Nanobody design against an Acinetobacter LprI-like protein

A helical tyrosine, offering both an aromatic ring and a hydroxyl, is the most distinctive residue of this site on the lysozyme inhibitor LprI-like N-terminal domain-containing protein from Acinetobacter. The binder is a nanobody (VHH) of 116 residues. All structures and binding outcomes here are computational estimates, and none has been measured.

Target sequence: MVIKIMKKSLFLSALFCSGTAFAVCNPNINQTDLNICTMNEYKKADQELNKVYAAYTVKLDHTRKSQVKAVQLNWIKYKDSDCKYEASAYEGGSIQSLILNSCLTKKTKLRTQELKAYLAEENL

Starting nanobody: EVQLVESGGGLVQPGRSLTLSCAASGFTVSNYVMGWYRQAPGKQRELVAAIYGGSTQYADSVKGRFTISRDNAKNSIYLQMNSLRPEDTALYYCAAFSLAEFKLYWGQGTQVTVSS

Co-folded model of the target and the binder:
Amino acid sequence: MVIKIMKKSLFLSALFCSGTAFAVCNPNINQTDLNICTMNEYKKADQELNKVYAAYTVKLDHTRKSQVKAVQLNWIKYKDSDCKYEASAYEGGSIQSLILNSCLTKKTKLRTQELKAYLAEENL
Amino acid sequence: EVQLVESGGGLVQPGRSLTLSCAASGFTVSNYVMGWYRQAPGKQRELVAAIYGGSTQYADSVKGRFTISRDNAKNSIYLQMNSLRPEDTALYYCAAFSLAEFKLYWGQGTQVTVSS
Repeated sequence: MVIKIMKKSLFLSALFCSGTAFAVCNPNINQTDLNICTMNEYKKADQELNKVYAAYTVKLDHTRKSQVKAVQLNWIKYKDSDCKYEASAYEGGSIQSLILNSCLTKKTKLRTQELKAYLAEENL
Repeated sequence: EVQLVESGGGLVQPGRSLTLSCAASGFTVSNYVMGWYRQAPGKQRELVAAIYGGSTQYADSVKGRFTISRDNAKNSIYLQMNSLRPEDTALYYCAAFSLAEFKLYWGQGTQVTVSS
């Protein structure tokens, strides 16, 4: 049985890793609006992830769809558990939810970039 | 470069007050979750107080006695510690948490000792 080694494609990744860490939400707004802003940033990141996931899985046969679904479910468990752990230092306060939502947003954006890279490879 | 410099620690008697200061450089304090942590000998580092936007948070053991504040013009945070107790004895650290990077930056610490 010949094991087919997947070709490593040259990815033209955007190298714009700017060092500017600007807050997406203005921290000087009232607490209610700040909580809404950070929750909406997470919802937006989650919606983009789901869009990219659907676009990627359309390219896959039945076996690979099943495999990547299992990976995604494990990643969801990891994301939720790790972000709860990271936010636990702020337990019992309003800053806890800001930390949690920011953690979830960051991990979700990173996962989306991984899936975009997979999708780009499938289109070659 | 992110830098945090604590000051204001010292030896004080129980029941007295002390103010800690933390001067930040390399970033704007209003954009970070700023906080004070403490570590007593043989114990793990624990959150004492945090501030972000209009929100503050305190450890239960210090509520009503300690107050965190932020001065954006001086790019600094403070911890007002009232009614100090021997169990408040610890090395106190200023910390800055970047929500964008999800990374925690530490100062070197300032010692507070509450003893007769």

Residues are numbered sequentially along each chain, not by an antibody scheme. The model cannot place the starting nanobody on the target with confidence.

1. L104->R, in CDR3, makes the nanobody more likely to bind, by the model. The complex now has a credible arrangement, in which the arginine hydrogen-bonds to target Y90. Its long, polar side chain probably supplies an anchor that leucine cannot. The change is carried forward.

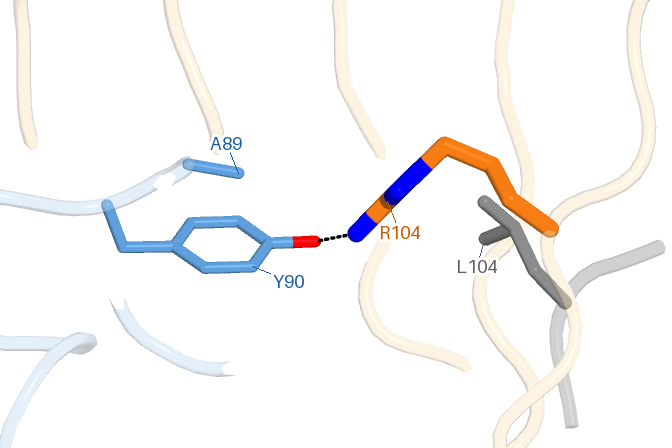
L104->R beside target A89 and Y90, with the old side chain in gray, the new one in orange and target residues in blue. Throughout, dashed lines are the polar contacts of just the one model drawn; the text follows the consensus of the predictions, so the two can differ.

2. L99->T, also in CDR3, gives weaker predicted binding than the best design so far. The leucine only grazes target I99 and S102, yet with threonine the nanobody no longer docks reliably. Such light contacts do not explain the loss, though a β-branched residue may alter the shape of the loop. Leucine stays.

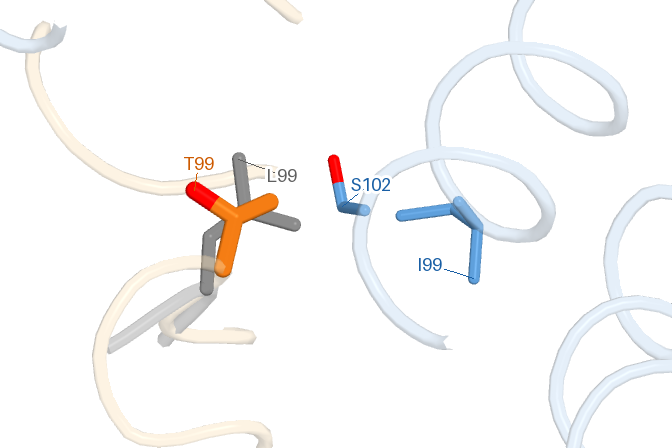
L99->T near target I99 and S102.

3. S55->L, in CDR2, is favored by the calculation. Serine rests against target Q31 alone, whereas leucine also reaches target L34, I95 and L98. Binder L99 gains contact with target L98 as well. The larger, nonpolar side chain appears to cover a hydrophobic patch that serine leaves open, and this variant becomes the best design so far.

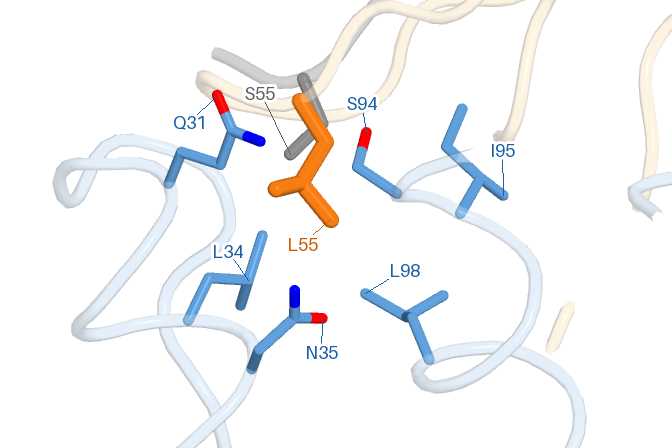
S55->L among target Q31, L34, I95 and L98.

4. With Q57->W in CDR2, the nanobody is expected to be a weaker binder. Glutamine hydrogen-bonds to the target backbone at Y90, S94 and I95 and lies against Y90, G93 and I95. Tryptophan still touches target Y90 but bonds to the E91 backbone instead. Binder V33 and L55 lose target I95 and L98 respectively, and the backbone of binder T56 loses its bond to target S94. The bulky ring seems to disrupt a close-fitting polar network, so glutamine is retained.

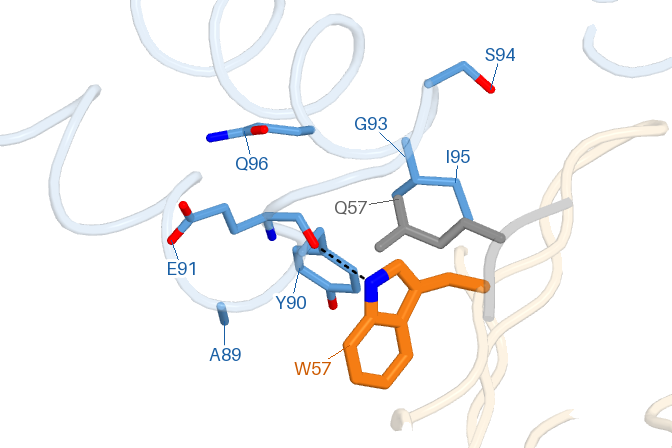
Q57->W with target Y90, E91, G93, S94 and I95.

5. The calculation disfavors Y52->V, in CDR2. The tyrosine lies across target P27, L34 and L98, while valine meets only I95. Binder V33 and A50 come away from target Y90, and V33 from target I95 too. New hydrogen bonds, from binder N31 to target N28 and binder Y37 to target Y90, apparently cannot make up for the lost nonpolar packing. The change is dropped.

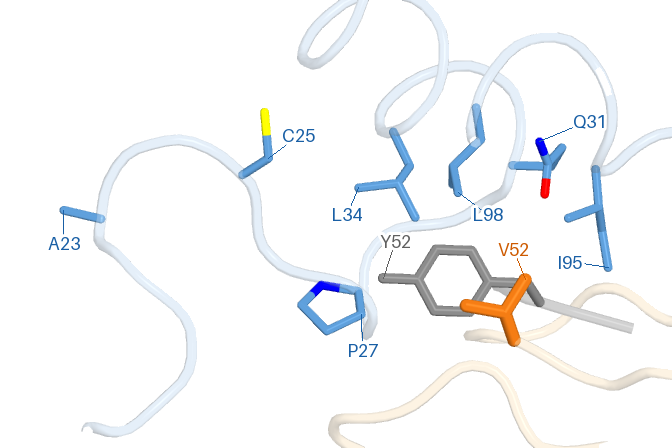
Y52->V with target P27, L34, I95 and L98.

6. Y52->G removes the same side chain entirely, and predicted binding is weaker. Glycine merely brushes target P27 and I95. Binder V33 and A50 again lose target Y90, and binder L55 loses target L34. In exchange, binder Y37 bonds to target Y90, binder L99 reaches target L34, and the backbone of binder E101 bonds to target K106. Both replacements suggest that this position needs a large side chain to span the patch, and tyrosine stays.

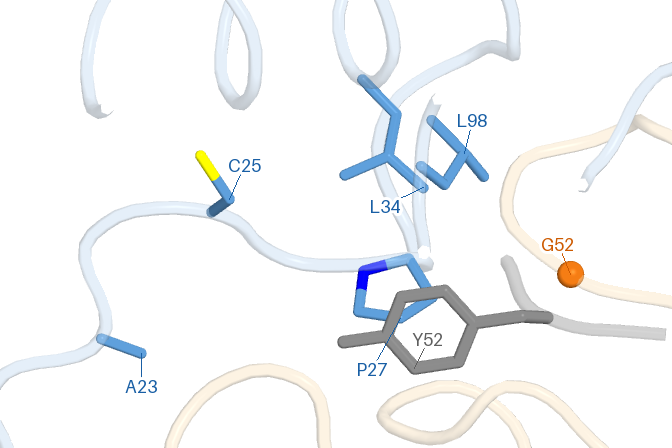
Y52->G with target P27, L34 and L98.

7. A100->M, in CDR3, leaves predicted binding about the same. Alanine makes a backbone hydrogen bond to target K106, whereas methionine has only a glancing contact with that lysine. The longer side chain seems to find no useful surface to cover, and it is not adopted.

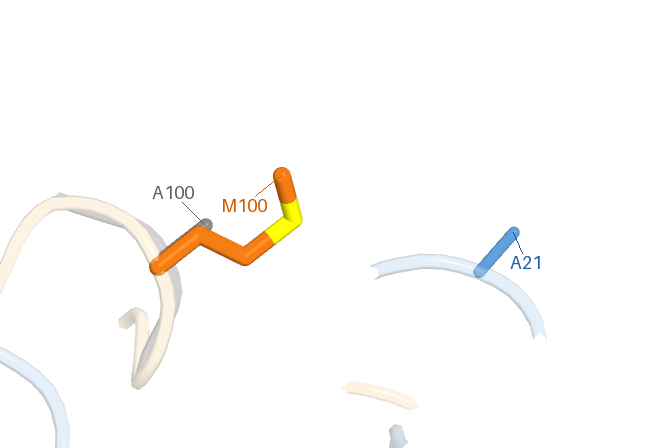
A100->M, shown with target A21.

8. L55->D makes the nanobody far less likely to bind, by the model. Aspartate keeps target Q31 and hydrogen-bonds to target S94, but gives up L34, I95 and L98. Binder T56 and Q57 lose their own bonds to target S94, and binder V33 loses target I95. A charge beside a hydrophobic patch is probably costly to strip of water, and it may also compete with the neighboring hydrogen bonds. Leucine is kept.

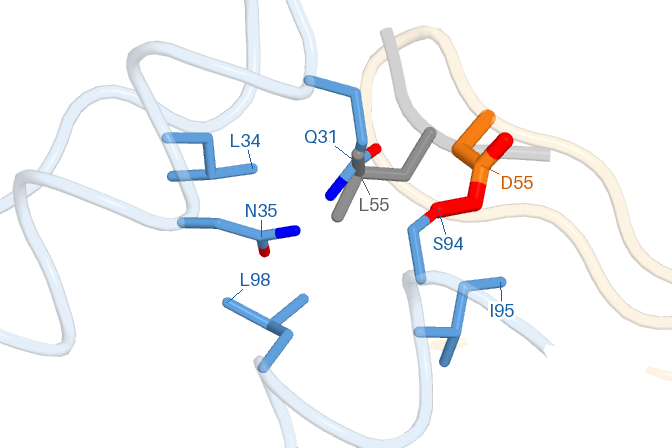
L55->D among target Q31, L34, S94, I95 and L98.

9. G53->N, in CDR2, is disfavored by the calculation. Glycine hardly meets target P27, while asparagine sits against it and hydrogen-bonds to its backbone. Elsewhere, binder L99 loses target L98. The local gains do not explain the result; the turn may need backbone angles that glycine adopts more easily. Glycine remains.

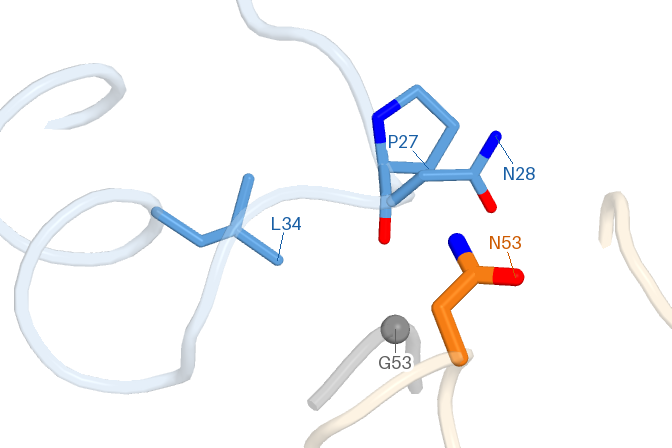
G53->N near target P27, N28 and L34.

10. Predicted binding is weaker with R104->I. The arginine's hydrogen bond to target Y90 disappears, and isoleucine makes no lasting contact with the target. Binder F97 also loses target E86, although binder Y37 gains a bond to target Y90. Together with the starting leucine, this suggests that a branched hydrocarbon lacks the reach and polarity needed here. Arginine stays.

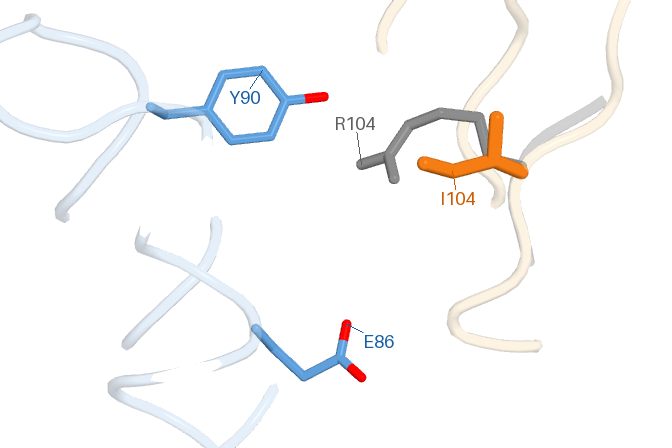
R104->I beside target E86 and Y90.

11. The L55->P variant is expected to be a weaker binder. Proline holds on to target Q31 and L34 but falls short of I95 and L98. Binder V33 loses target I95, binder L99 loses target L98, and binder Q57 loses its bond to the target S94 backbone. Nonpolar character alone seems insufficient, as proline is shorter than leucine and constrains the loop. The change is set aside.

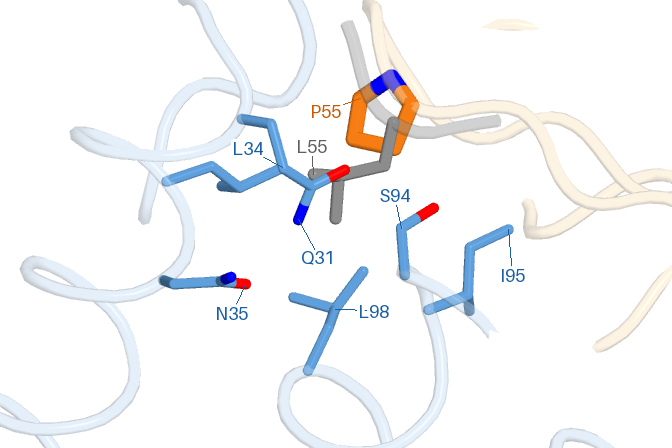
L55->P among target Q31, L34, I95 and L98.

12. F102->L, in CDR3, is neither favored nor disfavored by the calculation. Phenylalanine covers target E86, S102, C103 and K106, while leucine keeps only C103 and K106. Binder L99 also loses target L98. The aromatic ring therefore looks dispensable, but with no predicted gain the best design so far keeps it.

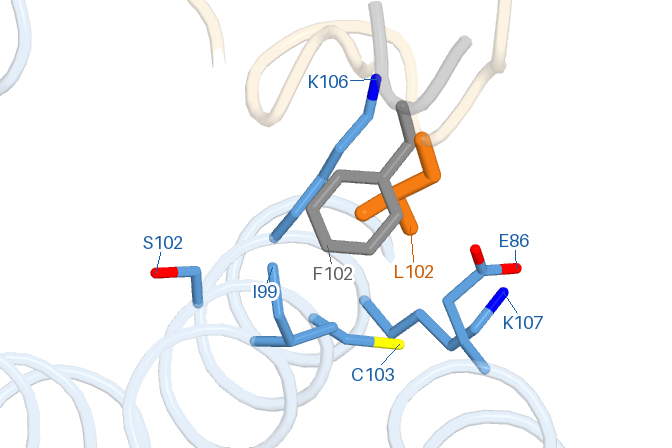
F102->L with target E86, S102, C103 and K106.

13. With I51->L in CDR2, the nanobody is about as likely to bind as before, by the model. Either side chain only skims target I95, and no other contact shifts. Swapping similar residues this far out of the interface probably matters little. Isoleucine is retained.

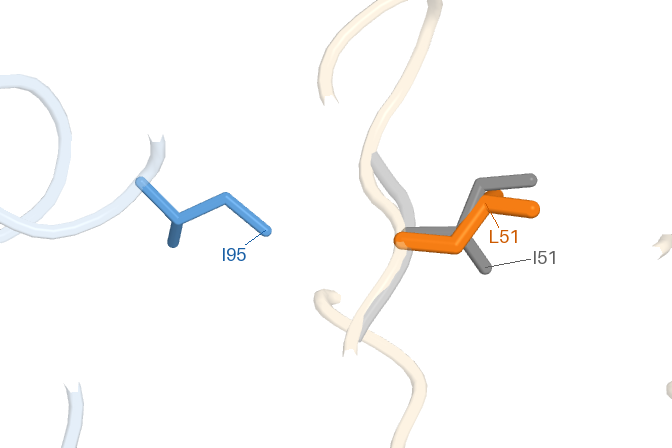
I51->L near target I95.

14. G54->M, in CDR2, makes no clear difference to predicted binding. Glycine is in faint contact with target P27, I29 and Q31. Methionine leans on target N30 and forms a backbone-to-backbone hydrogen bond with target P27, while binder L99 loses target L98. The gains and the loss may offset each other, and the change is not carried forward.

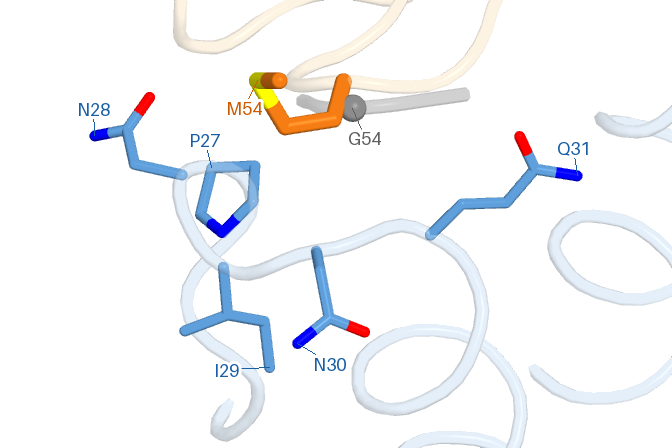
G54->M along the target stretch from P27 to Q31.

15. G54->R gives stronger predicted binding. Where glycine only approaches the target loop, arginine lies along target N28 and I29 and hydrogen-bonds to the N28 backbone. Binder L55 and L99 both lose target L98. Since methionine brings no predicted gain, length alone is unlikely to be the reason, and arginine's particular fit to this polar loop is more plausible. This is now the best design so far.

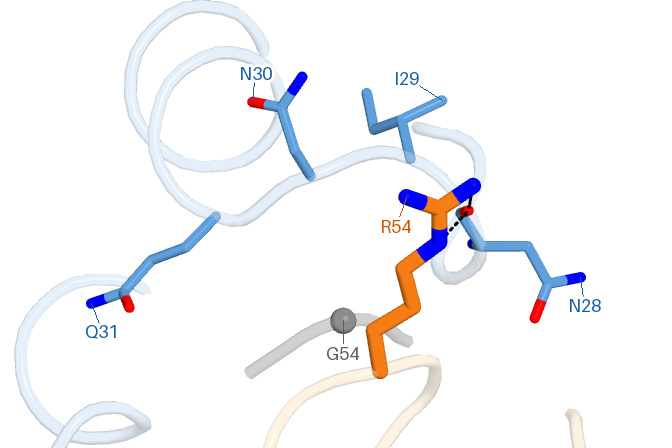
G54->R with target N28, I29, N30 and Q31.

16. F102->I is expected to make a stronger binder. In the current design, phenylalanine touches target E86, I99, S102, C103 and K106, and isoleucine keeps all but I99. Binder L99 settles onto target L98 and S102, and binder Y37 bonds to target Y90, while binder L55 loses a contact with target S94. The β-branched shape may seat CDR3 better. Leucine is neutral here, though it was tried before G54->R, so the comparison is imperfect. The change is kept.

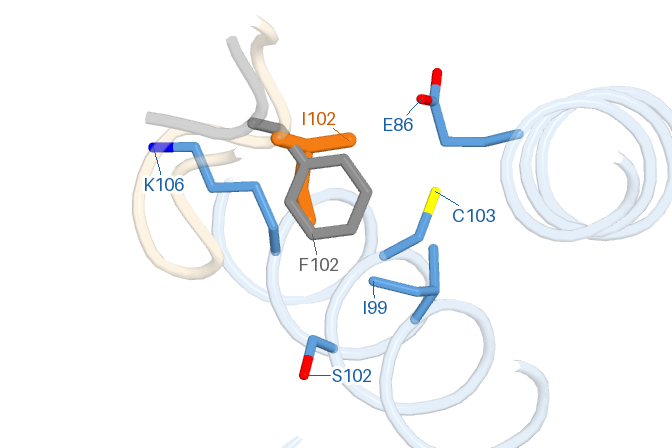
F102->I with target E86, I99, S102, C103 and K106.

The best design overall is variant 16, which carries G54->R + S55->L + F102->I + L104->R. By the model it is far more likely to bind than the starting nanobody, and its interface is predicted with confidence.

Final nanobody: EVQLVESGGGLVQPGRSLTLSCAASGFTVSNYVMGWYRQAPGKQRELVAAIYGRLTQYADSVKGRFTISRDNAKNSIYLQMNSLRPEDTALYYCAAFSLAEIKRYWGQGTQVTVSS

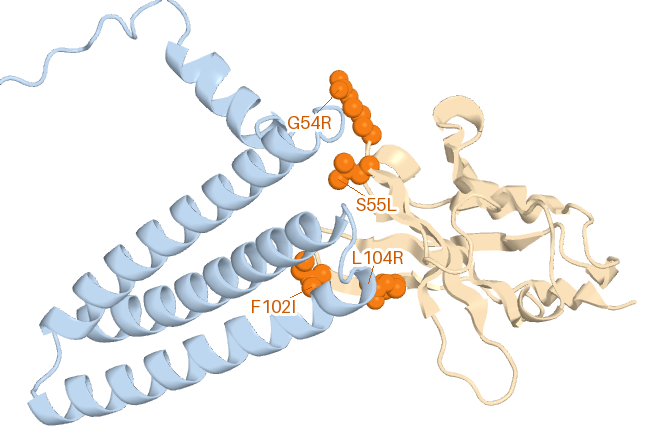
The whole final complex, with the target in pale blue, the binder in pale orange and the side chains that differ from the start as orange spheres.

The predictions favor a binder that surrounds target Y90. Binder V33, A50, Q57 and framework L47 press against this tyrosine, while framework Y37 and CDR3 R104 hydrogen-bond to it. In the final design R104 also forms a salt bridge with target E86, which supports a long, positively charged side chain there.

In CDR2, the calculation prefers a large ring at 52 over target P27, L34 and L98, and glycine at 53. It favors arginine at 54 along the target loop, a nonpolar residue with leucine's reach at 55, and glutamine at 57 to bond to the target backbone. In CDR3, binder F97 lies against target E86 and I99, and the preferred residues beside the target helix are leucine at 99 and isoleucine at 102. Binder positions 51 and 100 are indifferent to the changes tried.

The predictions argue most strongly against aspartate at binder position 55. They also disfavor serine or proline there, small residues at 52, asparagine at 53, tryptophan at 57, threonine at 99 and aliphatic residues at 104. A new hydrogen bond is a poor guide by itself, since several disfavored variants gain one while losing packing elsewhere.